# Mutations in a minibinder against a clostridial phosphoesterase

Target, a phosphoesterase from Clostridia or one domain of it: MKLLVVSDVHGDLDALERAVDAEADADAVIFLGDGLREAEDLQDMRPELKIYSVRGNCDYASFAPPDGLAAFGGVLFYYTHGNLYNVKNELDTLADAARARGADAALYGHTHCAGCEERSGVVLFNPGALSRVQGRGSYGVVMVENGAPRFEHRRV

Starting binder, 91 residues: MFFEELAEEIRQFAEENSGGLTDYELFRELLRLIIEVIQEFAPNGGVKDGEEVEELVSKIAEEVRERFPQLSEESLQKLVSALRLVLEELL

The site comprises the target's strand residues Y52, G68 to F72 and L76, helical residues R99 to R101, and loop residues D67, G74 and G102 to D104. Binder helix 1 initially lies against target G68, L69 and R101, while helix 2 spans the strands and reaches target D104.

All structures and binding outcomes here are computed, and none has been checked by experiment. Each design mutates the best binder so far, called the template, and is compared with it.

## E4→R/S18→G

For the E4→R/S18→G variant, predicted affinity improves. In binder helix 1, E4 forms a salt bridge with target R101, whereas R4 packs against it despite their like charges. Loop position 18 has no stable target contact either way. Binder F3 gains contact with target R101, while binder M1 and F27 lose contacts. These changes do not readily explain the gain, and neither mutation can be credited alone. This design becomes the template.

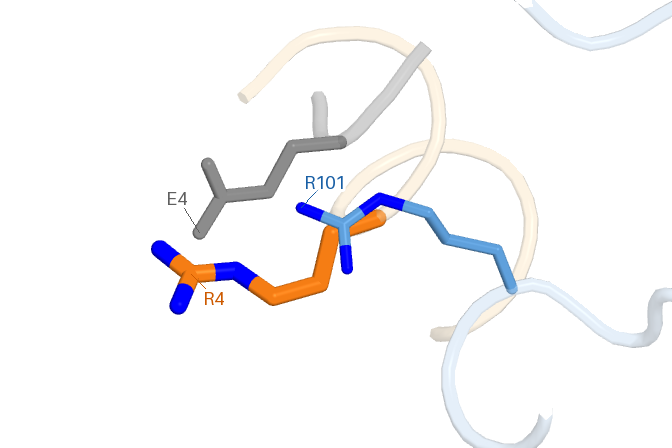
E4→R beside target R101, with the old side chain gray, the new one orange and the target blue. Only one of the repeated predictions is pictured each time, with dashes for its possible hydrogen bonds; the text counts only contacts that most of the models share.

## F3→H/R28→T

The call on F3→H/R28→T is unfavorable for predicted binding. In binder helix 1, H3 keeps the contacts of F3 with target G68 and L69 but loses R101. In helix 2, the short, neutral T28 gives up both the salt bridge to target D104 and the hydrogen bond to the G102 backbone. Either mutation could account for the decline.

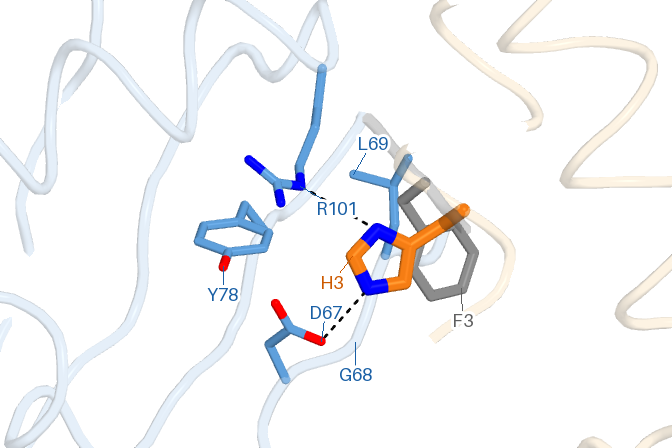
F3→H with target D67, G68, L69, Y78 and R101.

## A7→T

A7→T weakens the modelled interaction. This helix 1 position touches target R101 before and after, but binder F3 and R4 lose their contacts with that arginine. New contacts from binder Y24, F27 and R28 evidently do not compensate. The larger side chain may keep helix 1 from sitting close to the target.

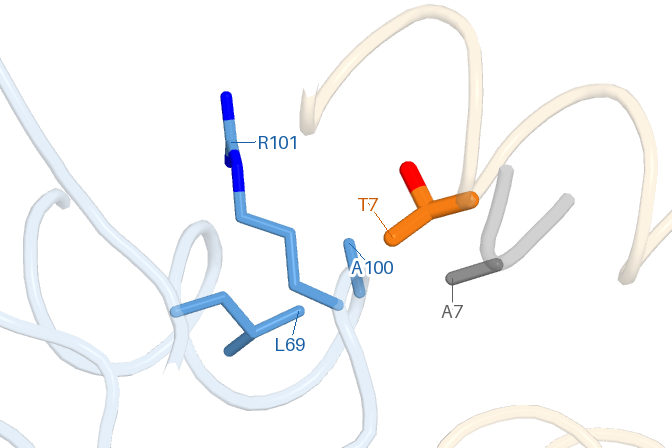
A7→T with target L69, A100 and R101.

## R4→M/I35→M

The binder bearing R4→M/I35→M is predicted to underperform the template by a wide margin. Its pose shifts, and M4 reaches beyond target R101 to G68, L69 and Y78. In helix 2, M35 keeps target L76 but trades L69 and A70 for A71. Binder F3 and A7 also lose contacts. The long methionines may favor a poorer seating, though their effects cannot be separated.

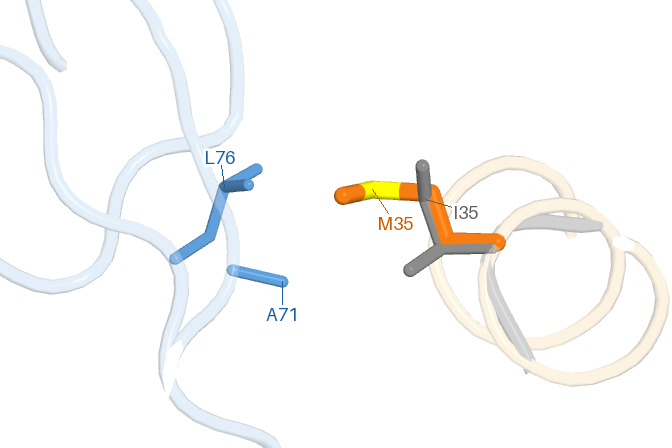
I35→M with target A71 and L76, the old binder laid onto the new pose.

## F3→W/I35→V

With F3→W/I35→V, computed affinity rises. Binder W3 retains target G68, L69 and R101 and adds D67, while the smaller V35 preserves the contacts of I35 with target L69, A70 and L76. The broader indole ring plausibly covers more surface, but neither mutation is tested alone. Both enter the template.

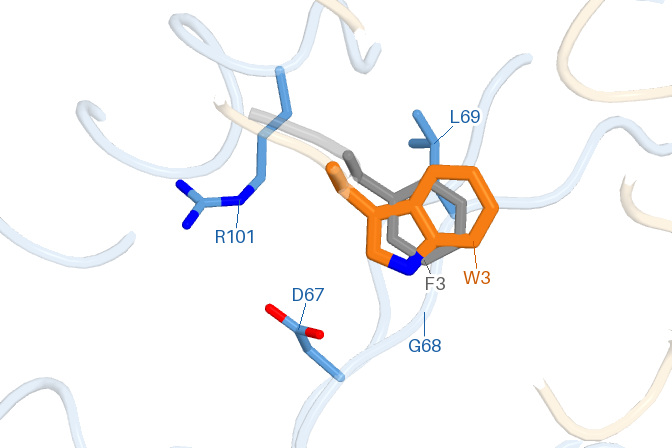
F3→W with target D67, G68, L69 and R101.

## R28→K

R28→K is judged favorable for predicted binding and is carried forward. In binder helix 2, lysine makes the same salt bridge with target D104 and hydrogen bond to the G102 backbone as arginine. A positive charge suits this acidic spot, but the contacts do not explain the preference for lysine.

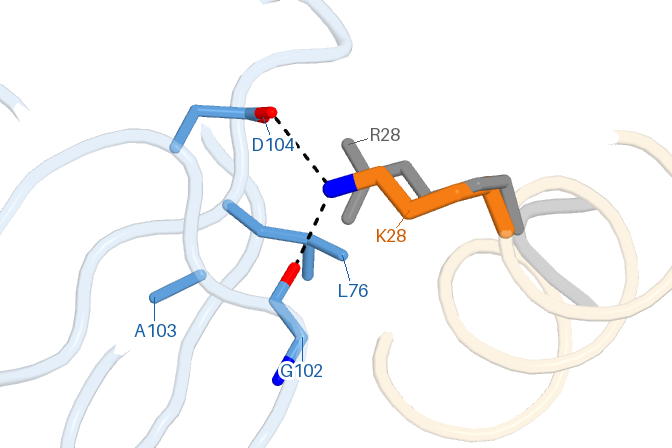
R28→K with target L76, G102, A103 and D104.

## N44→E

N44→E leaves the predicted interaction essentially unchanged. Neither residue at this binder loop position contacts the target consistently, so the added charge probably has little to act on. The template keeps N44.

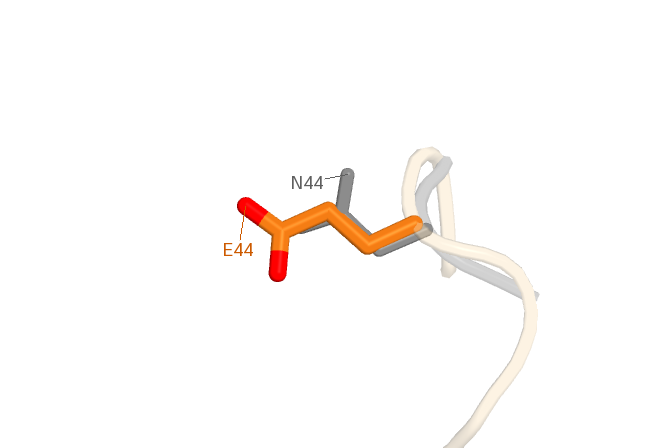
N44→E, with no target residue near enough to draw.

## E89→K

The binder bearing E89→K is expected to perform like the template, which is retained. The charge reversal lies in binder helix 4, and neither side chain engages the target.

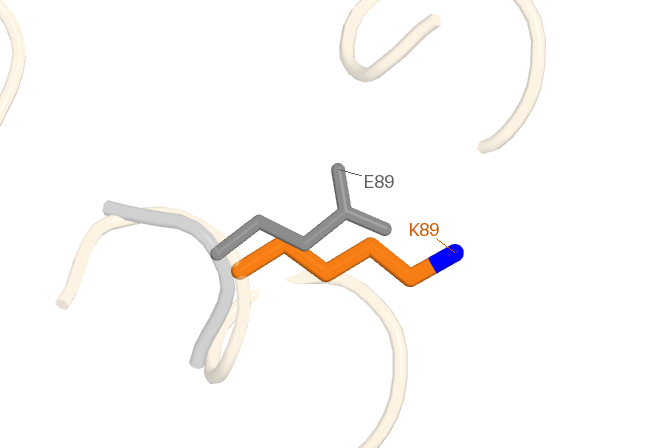
E89→K, with no target residue in range.

## R4→Q/L31→F

For R4→Q/L31→F, predicted affinity declines sharply. Binder Q4 still touches target R101. In helix 2, F31 keeps target L76 but exchanges G102 for L69 and R101. Binder W3 loses target R101, and K28 loses its backbone hydrogen bond. The ring may crowd the center of the interface, although the loss of R4 could also contribute.

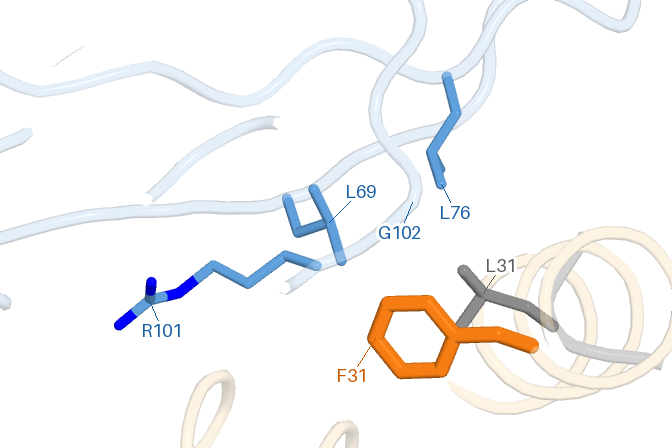
L31→F with target L69, L76, R101 and G102.

## R4→F/A7→L

The prediction for R4→F/A7→L is strongly unfavorable. Binder L7 stays against target R101, but F4 has no lasting contact, and W3 loses target D67, G68 and R101. Helix 2 gains some contacts, apparently too little to compensate. As with A7→T, extra bulk may displace helix 1, though here position 4 changes too.

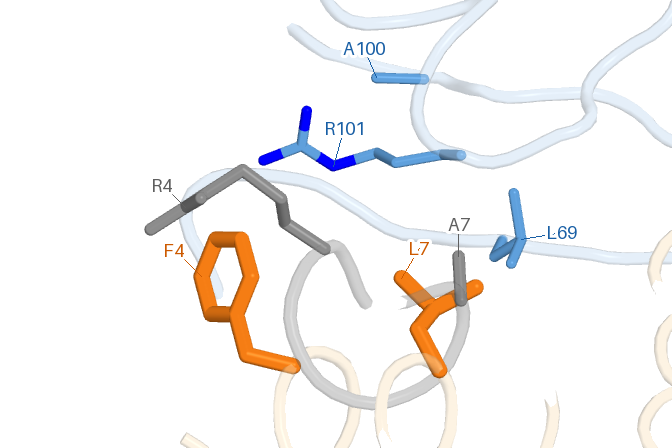
R4→F/A7→L with target L69, A100 and R101.

## L31→V

L31→V has little effect on the modelled interaction and is not adopted. Binder V31 keeps target L76 and loses G102, while binder F27 gains contact with target R101. Binder W3 loses R101, and K28 now touches target G102 without a hydrogen bond. These last two losses also occur with R4→Q/L31→F, so they seem insufficient to explain that design's decline.

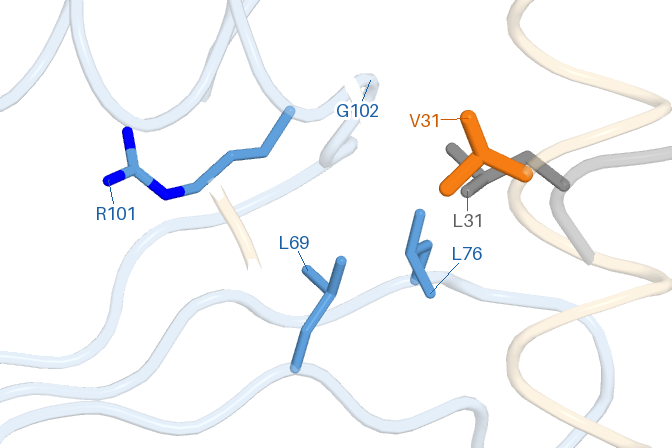
L31→V with target L69, L76, R101 and G102.

## E25→P

The E25→P binder matches the template in predicted binding and does not replace it. Position 25 lies in binder helix 2 but holds no target contact with either residue. Proline often disrupts helices, so this result should not be taken as evidence of unchanged stability.

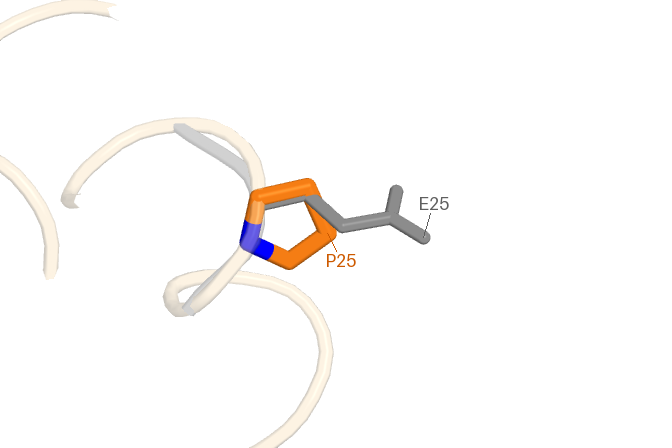
E25→P, with no target residue close enough to show.

## A7→V/R32→Y

For A7→V/R32→Y, computed affinity falls. Binder V7 still touches target R101, while W3 loses it. In helix 2, Y32 preserves the packing and backbone hydrogen bond of R32 at target G74 and adds A71 and V75, but binder E36 loses target A71. The decline fits the other enlargements of position 7, leaving the tyrosine's own effect unresolved.

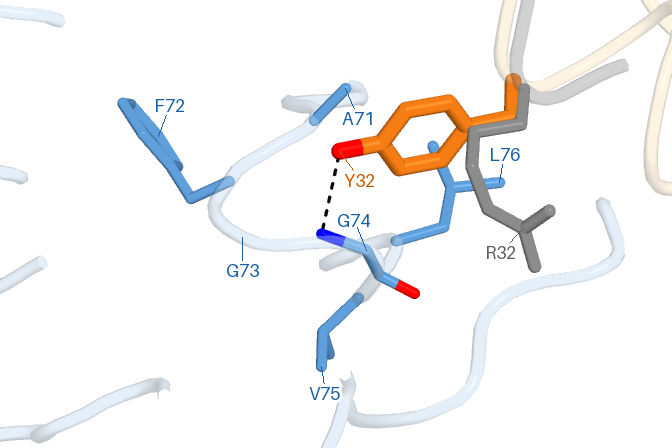
R32→Y with target A71 to L76.

## F27→A/K28→R

F27→A/K28→R is rated highly unfavorable for predicted binding. In binder helix 2, A27 loses the contact of F27 with target G102. R28 keeps the salt bridge to target D104 but lacks the backbone hydrogen bond, and binder W3 loses target D67. Reversing the beneficial R28→K probably costs something, and removing the ring may further loosen packing against the target loop.

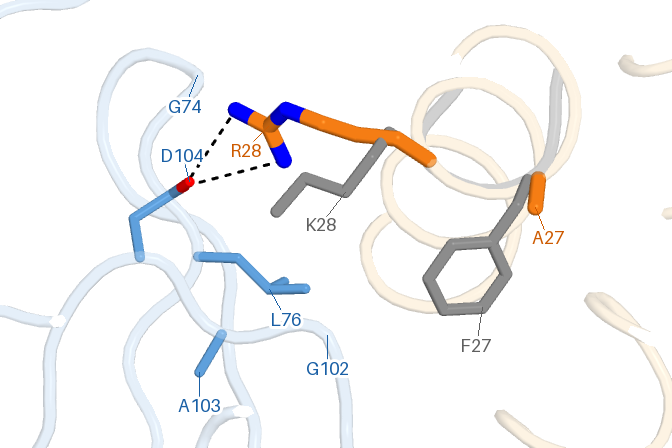
F27→A/K28→R with target G74, L76, G102, A103 and D104.

## R4→I/L31→R

R4→I/L31→R greatly weakens the predicted interaction. In the template, binder R4 touches target R101, and L31 touches target L76 and G102. The variant cannot be placed reliably on the target, so its contacts are unknown. Burying a charge beside target L76 and near R101 would plausibly be costly, but R4→I may share the responsibility.

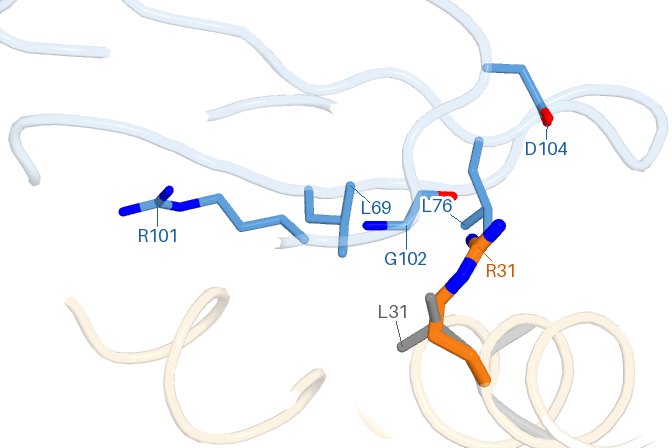
L31→R laid onto the earlier design's pose, with target L69, L76, R101, G102 and D104.

## L85→E

The binder bearing L85→E performs about as well as the template in predicted binding. This helix 4 position forms no persistent target contact before or after, which probably explains the neutral result. The template keeps L85.

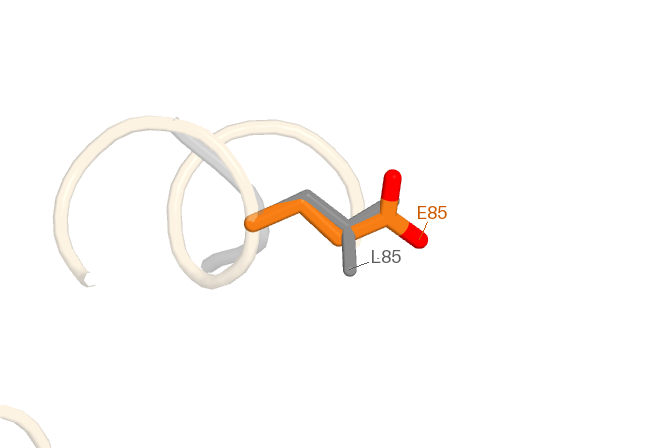
L85→E, with no target residue nearby.

## The best design

The best design carries F3→W/E4→R/S18→G/R28→K/I35→V: MFWRELAEEIRQFAEENGGGLTDYELFKELLRLIVEVIQEFAPNGGVKDGEEVEELVSKIAEEVRERFPQLSEESLQKLVSALRLVLEELL

Its predicted binding is far better than that of the starting binder, and its interface is modelled with confidence.

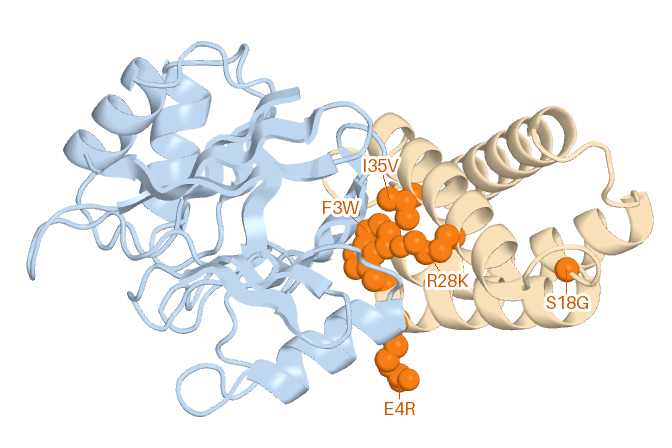
The final complex, with the target pale blue, the binder pale orange and side chains that differ from the start as orange spheres.

## What the target favors

In binder helix 1, the predictions favor a broad aromatic at position 3, with tryptophan covering target D67 to L69 and R101. Position 7 does best as alanine, since every larger residue tried appears in a poorer design. Arginine is retained at position 4 despite facing target R101. Every design that replaces it fares much worse, although each carries a second mutation.

In binder helix 2, the predictions favor lysine at position 28, paired with target D104, and compact aliphatic residues against the strands: leucine or valine at 31, and valine at 35. F27 and E36 add packing against target G102 and A71. Binder R11, R32 and Q39 hydrogen-bond to the backbones of target A100, G74 and A71, respectively, although none is tested alone.

The clearest change to avoid is enlarging position 7. Paired mutations also caution against an aromatic or charged residue at 31, methionine at 35, and short side chains at 27 or 28. The substitutions tried at binder positions 25, 44, 85 and 89, which lack target contacts, offer no predicted gain.